User: The target is a carboxymuconolactone decarboxylase-like domain-containing protein from Planctomycetia, and the binder is a 71-residue minibinder.

Target sequence: MPKESKPTEDATQMLAEIEAFESAYGYNADYMKDLFARSPESFRRFRAARPMTMHYDQLTAEAYFTAAITVMQQEDCSGCLELNVKMAKEAGVSEQLIEQMVESPERLPAELKDVRDHTLNCLGAGAIDEEVALRIERHFGEAAFGELAIAIVGVRIYPGLKRALMKMQSCHMPHNAAGE

Starting binder: GLSPHQRERRRRQRRARKILEALLPQKLREAGSPEPSRAERRRAALLAFVEAAQKHGVGPFAREAFLQMFP

What is the site like?

Model: It spans the target's helical stretch from Gln13 to Tyr25, the basic Arg47 and Arg50, a loop from Met54 to Thr60, and a helical patch of Met87, Glu90 and Ala91. All structures and outcomes here are computed predictions, not experimental measurements.

User: Each step changes the parent sequence, the best binder so far. What does Arg12→Met do?

Model: It underperforms badly in silico. In binder helix 1, Arg12 rests on target Ala91 and hydrogen-bonds to the backbone of Glu90 and Ala91. Methionine cannot donate those bonds, which may be why no reliable pose emerges.

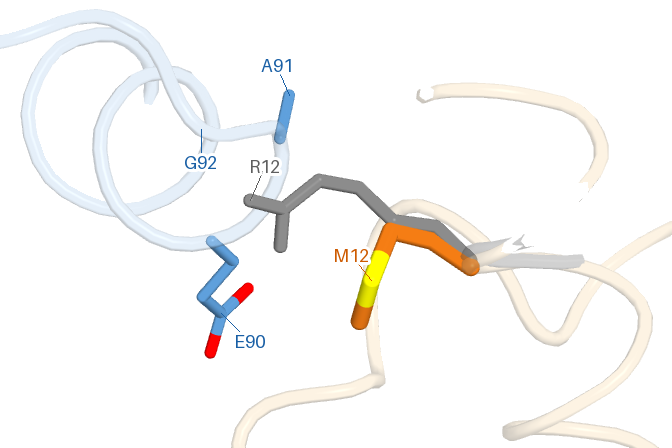
Arg12→Met overlaid on the parent pose near Glu90 and Ala91, with the old side chain gray, the new one orange and target residues blue. Dashes in these pictures mark polar contacts in a single prediction; only those that persist from model to model count as bonds in the text.

User: And Arg10→Lys/Ala39→Leu?

Model: The modelled interaction gets weaker. Leu39 in helix 2 meets target Gln13, which alanine only grazes, but Lys10 drops arginine's salt bridge to target Asp57, and binder His5 stops packing against target Gln58. Neither substitution can be blamed alone.

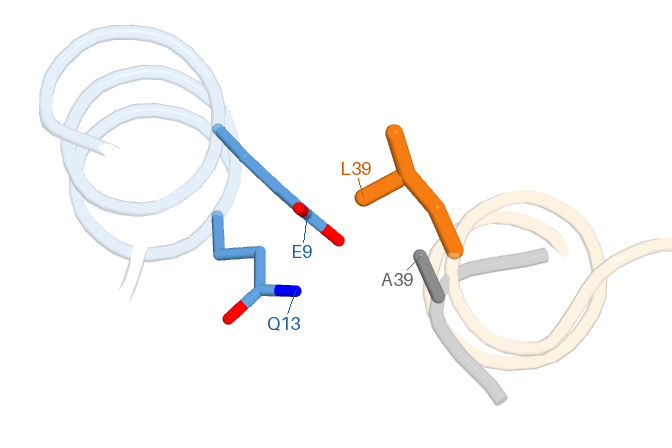
Ala39→Leu beside target Glu9 and Gln13.

User: How does Phe49→Ile fare?

Model: It is expected to be a much weaker binder, with no dependable placement. Phe49 in helix 2 covers target Ala20 and Ala24. Such small residues leave a flat surface that probably suits a broad ring better than a shorter, branched chain.

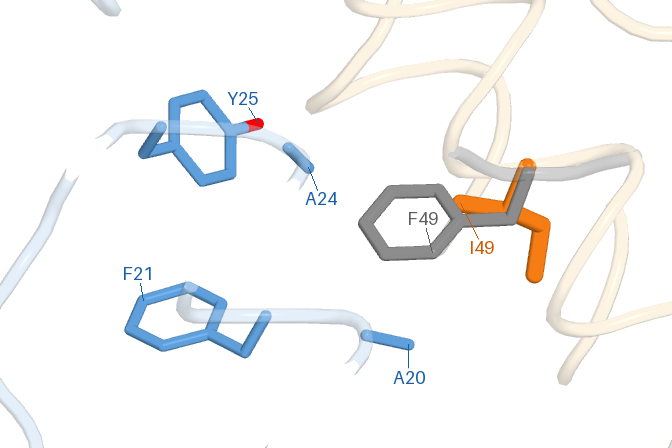
Phe49→Ile overlaid on the parent pose near target Ala20, Phe21 and Ala24.

User: What about Gly59→Phe?

Model: This underperforms in silico, and its pose is uncertain. The backbone of Gly59 in helix 3 hydrogen-bonds to target Tyr25, a close approach that may leave no room for a ring.

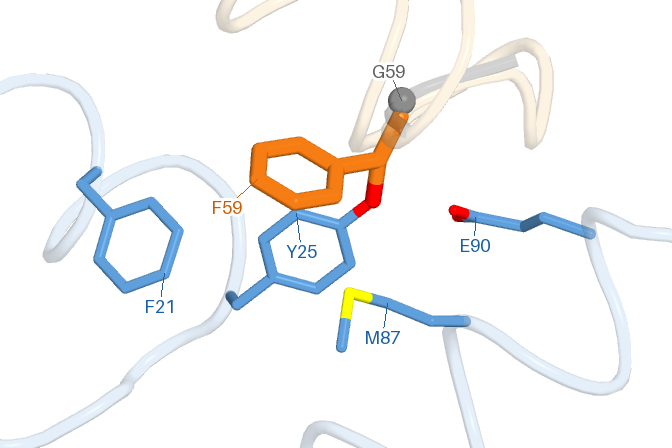
Gly59→Phe among target Phe21, Tyr25, Met87 and Glu90.

User: What happens with Arg12→Lys?

Model: The modelled interaction gets much weaker, without a trustworthy pose. Lysine keeps the charge, so this result and methionine's together suggest that arginine's flat, hydrogen-bonding guanidinium group matters beside target Glu90 and Ala91.

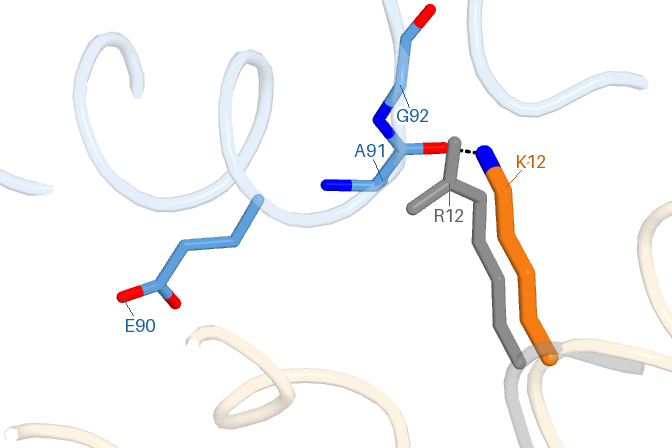
Arg12→Lys near target Glu90, Ala91 and Gly92.

User: And Arg10→Ser?

Model: A far weaker binder is expected. Serine is too short and uncharged to replace the salt bridge to target Asp57, though with no settled pose the cause remains uncertain.

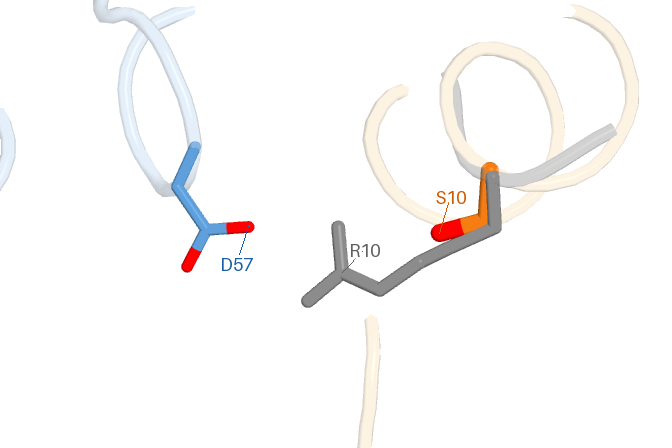
Arg10→Ser overlaid on the parent pose beside target Asp57.

User: What does Gln54→Ala do?

Model: It underperforms severely in silico. Gln54 in helix 2 hydrogen-bonds to the backbone of target Ser23. Alanine has no amide to offer, which plausibly explains why the binder cannot be placed with confidence.

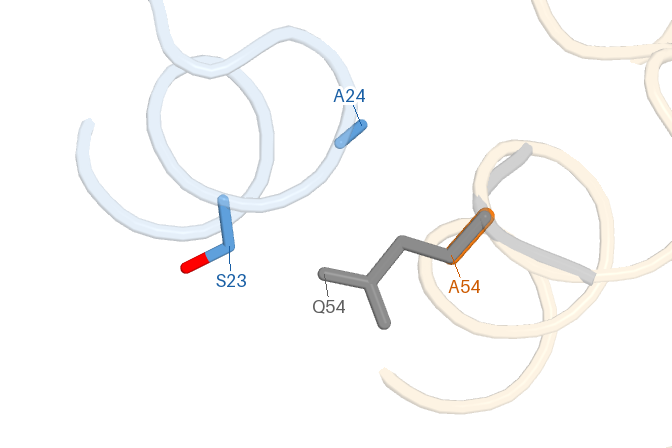
Gln54→Ala overlaid on the parent pose near target Ser23 and Ala24.

User: How about Ala53→Ser/Leu67→Phe?

Model: The pair outperforms in silico and joins the parent sequence. Ser53 in helix 2 keeps alanine's packing on target Ala24, adding hydrogen bonds to that residue's backbone and to Glu90. In helix 3, Leu67 only brushes target Arg47, whereas Phe67 lies against Glu17, Arg47 and Arg50, whose long side chains can accommodate a ring. Either substitution, or both, could account for the gain.

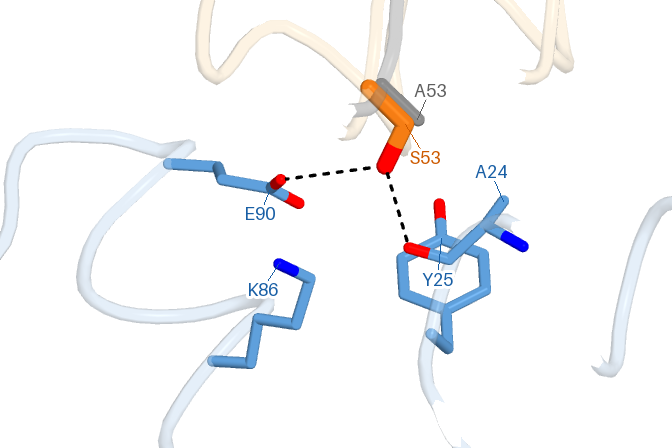
Ala53→Ser near target Ala24, Tyr25 and Glu90.

User: What comes of Arg9→Lys/Val50→Ile?

Model: The modelled interaction weakens sharply. In helix 1, Lys9 retains arginine's packing and backbone bond with target Tyr56, but loses the bonds to that side chain and to the Met54 backbone. Ile50 in helix 2 touches target Ala20 and Ser23 just as valine does. Binder Arg10 also loses its salt bridge, and Ser53 its bond to target Ala24. Lysine looks the likelier cause, but it is not isolated.

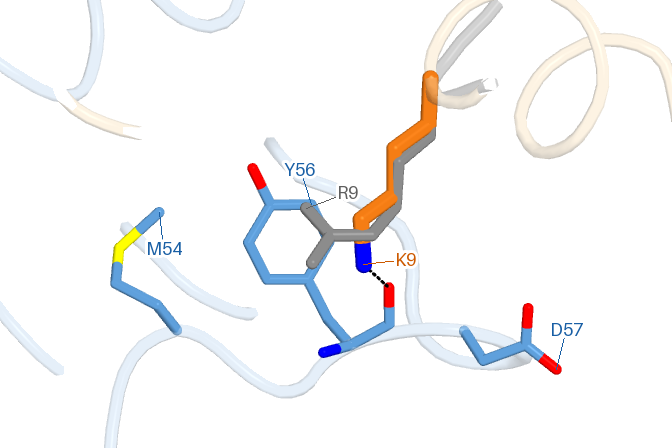
Arg9→Lys beside target Met54, Tyr56 and Asp57.

User: And Arg63→Trp?

Model: This is expected to be a stronger binder and becomes the parent sequence. Arg63 in helix 3 packs against target Phe21 and Arg50, bringing positive charges together. Trp63 lies against Glu17 and Phe21, and binder Phe49 now reaches Phe21 too. Less repulsion and more aromatic packing probably outweigh the lost bond from binder Ser53 to target Ala24.

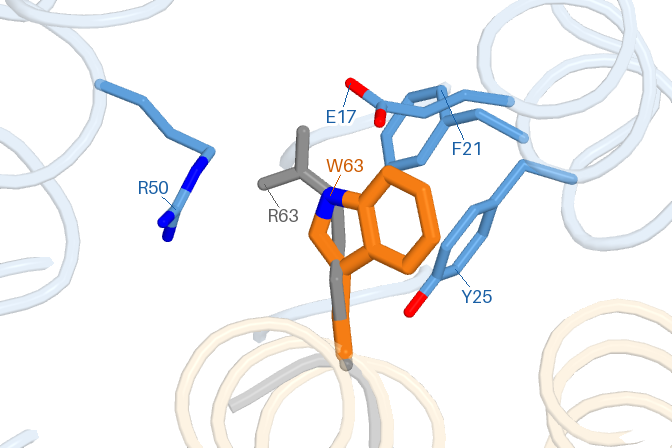
Arg63→Trp among target Glu17, Phe21, Tyr25 and Arg50.

User: How does Arg42→Gln/Phe67→Tyr compare?

Model: It underperforms heavily in silico. In helix 2, Gln42 still touches target Gln13, but gives up arginine's bond to that backbone and its salt bridge to Glu17. Tyr67 trades packing on target Glu17 for a hydrogen bond, keeps Arg47 and Arg50, and adds Pro51. The lost salt bridge may matter, though the two effects cannot be separated.

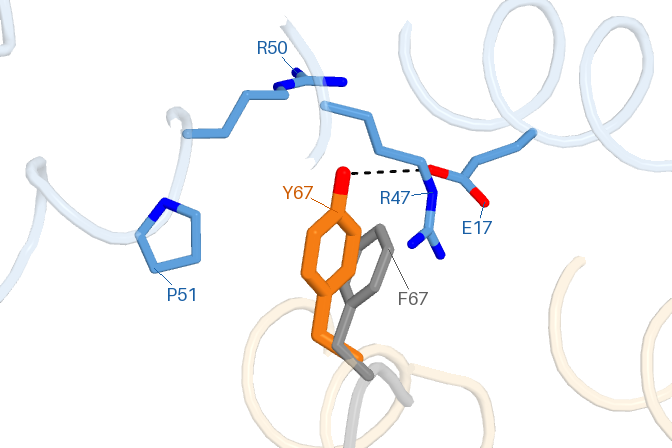
Phe67→Tyr near target Glu17, Arg47, Arg50 and Pro51.

User: What about Phe67→Met?

Model: A weaker binder is expected, although binder Ser53 regains its bond to target Ala24. Methionine keeps only target Arg47, losing Glu17 and Arg50, which suggests that a ring spans this patch better than a flexible chain.

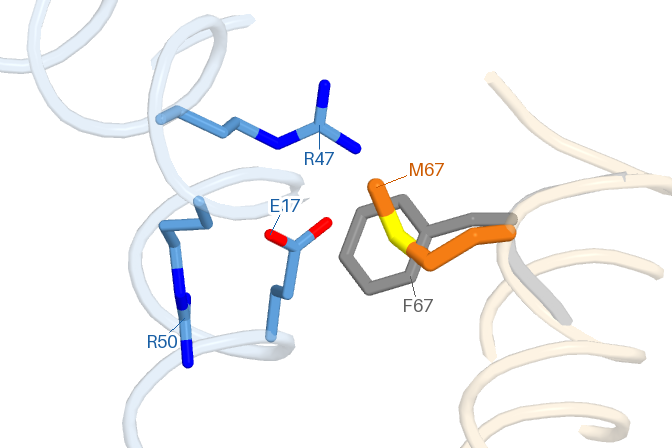
Phe67→Met near target Glu17, Arg47 and Arg50.

User: And Phe61→Tyr?

Model: The modelled interaction is essentially unchanged, so the parent sequence stays. Both rings rest on target Ala91 from helix 3, and tyrosine's added hydrogen bond to target Tyr56 brings no evident benefit.

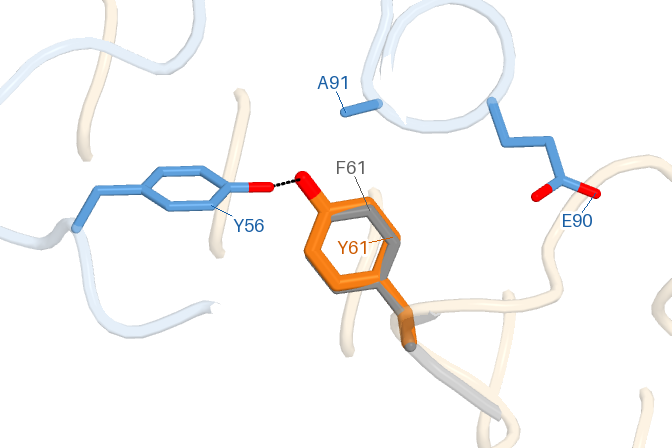
Phe61→Tyr beside target Tyr56, Glu90 and Ala91.

User: What does Arg10→Asp do?

Model: It performs about equally in silico and is not kept. The salt bridge to target Asp57 disappears, as does binder His5's packing on target Gln58, while binder Glu64 pairs with target Arg50. The Asp57 bridge thus seems dispensable in this parent, and the contacts do not fully explain why serine fares so poorly in the earlier one.

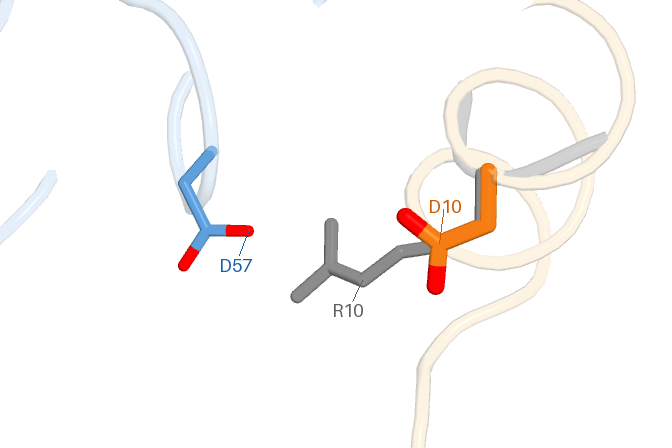
Arg10→Asp beside target Asp57.

User: How about Arg42→Thr?

Model: The modelled interaction gets weaker. Like glutamine, threonine touches target Gln13 but loses the backbone bond and the Glu17 salt bridge. Those appear to be worth more than relieving the repulsion from target Arg47 or binder Phe66's new packing on Glu17.

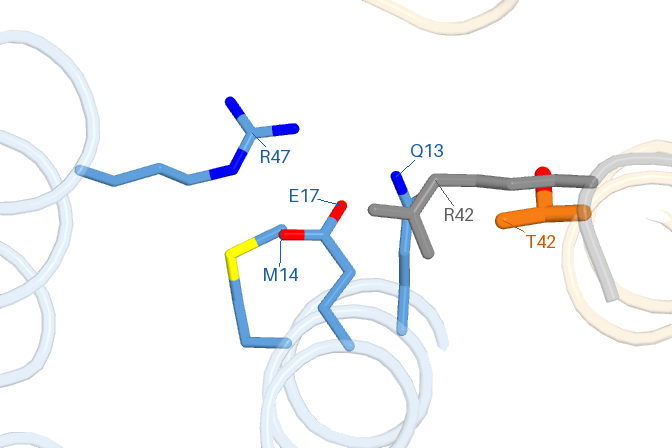
Arg42→Thr near target Gln13, Glu17 and Arg47.

User: And Arg43→Lys/Phe70→Met?

Model: It is expected to be a much weaker binder. Arg43 in helix 2 and Phe70 in the terminal loop only skim target Ala16 and Arg47, respectively, and neither replacement holds a lasting contact. Elsewhere, binder Arg42 loses its bond to target Gln13, Ser53 its bond to Glu90, and Phe67 its packing on Arg47. The original residues may therefore support their neighbours, with each one's share unknown.

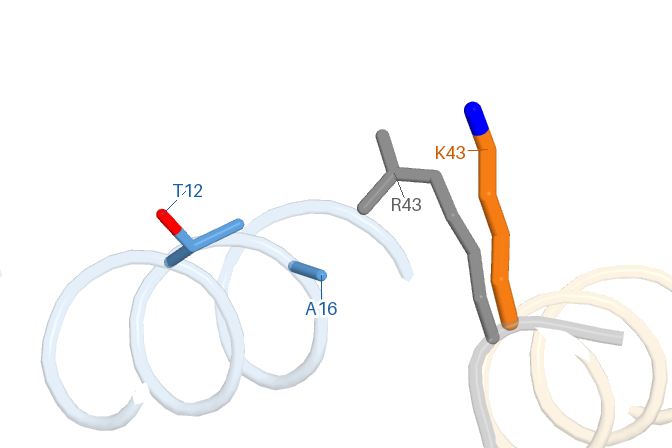
Arg43→Lys near target Thr12 and Ala16.

User: What does Pro60→Ile do?

Model: It outperforms in silico by a wide margin and is carried forward. Ile60 in helix 3 keeps proline's packing on target Met54, Met87 and Glu90, adds Ala91, and makes backbone hydrogen bonds to Tyr25 and Glu90. Unlike proline, it has a backbone NH to donate. That and fuller hydrophobic packing probably outweigh binder His5 leaving target Gln58 and Ser53 losing its bond to Glu90.

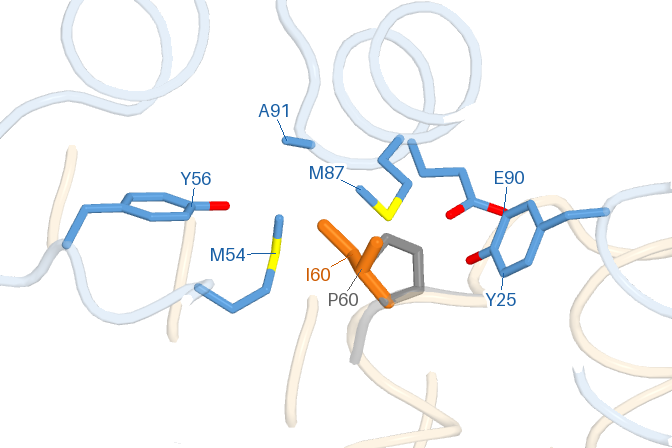
Pro60→Ile among target Tyr25, Met54, Met87, Glu90 and Ala91.

User: Which design is best overall?

Model: The one carrying Ala53→Ser/Pro60→Ile/Arg63→Trp/Leu67→Phe. It has a confidently modelled interface and is expected to be a much stronger binder than the start.

Final binder: GLSPHQRERRRRQRRARKILEALLPQKLREAGSPEPSRAERRRAALLAFVEASQKHGVGIFAWEAFFQMFP

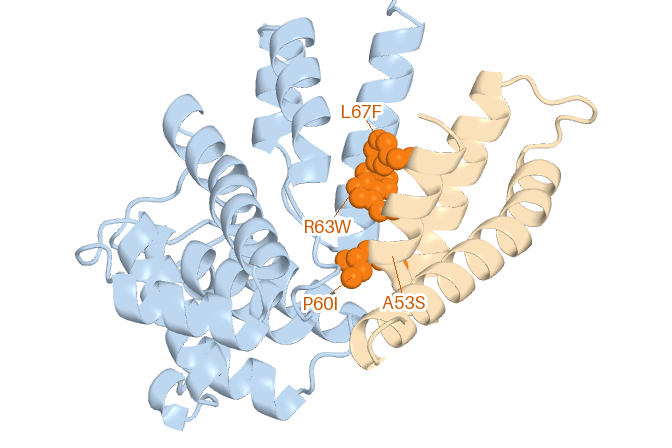
The final complex, with the target pale blue, the binder pale orange and side chains that differ from the start as orange spheres.

User: What does this target want from a binder?

Model: The predictions favor hydrophobic and aromatic side chains on helix 3: Ile60 against target Met54 and Met87, Trp63 against Phe21, and Phe67 across Glu17, Arg47 and Arg50, with a small Gly59 allowing a close approach. On helix 2, they favor Phe49 over the target's alanines, Gln54 bonding to the Ser23 backbone and Arg42 pairing with Glu17. On helix 1, Arg12 is preferred beside target Ala91, although its backbone bonds are absent from the final model. The cases for binder Arg9 and Ser53 rest on paired substitutions, and position 10 gives mixed results.

The predictions argue against bulk at binder position 59, proline at 60, a positive charge at 63 near target Arg50, and non-aromatic replacements at 49 or 67. Lysine is not a safe stand-in for arginine here, and peripheral residues such as binder Arg43 and Phe70 should not be assumed free to change.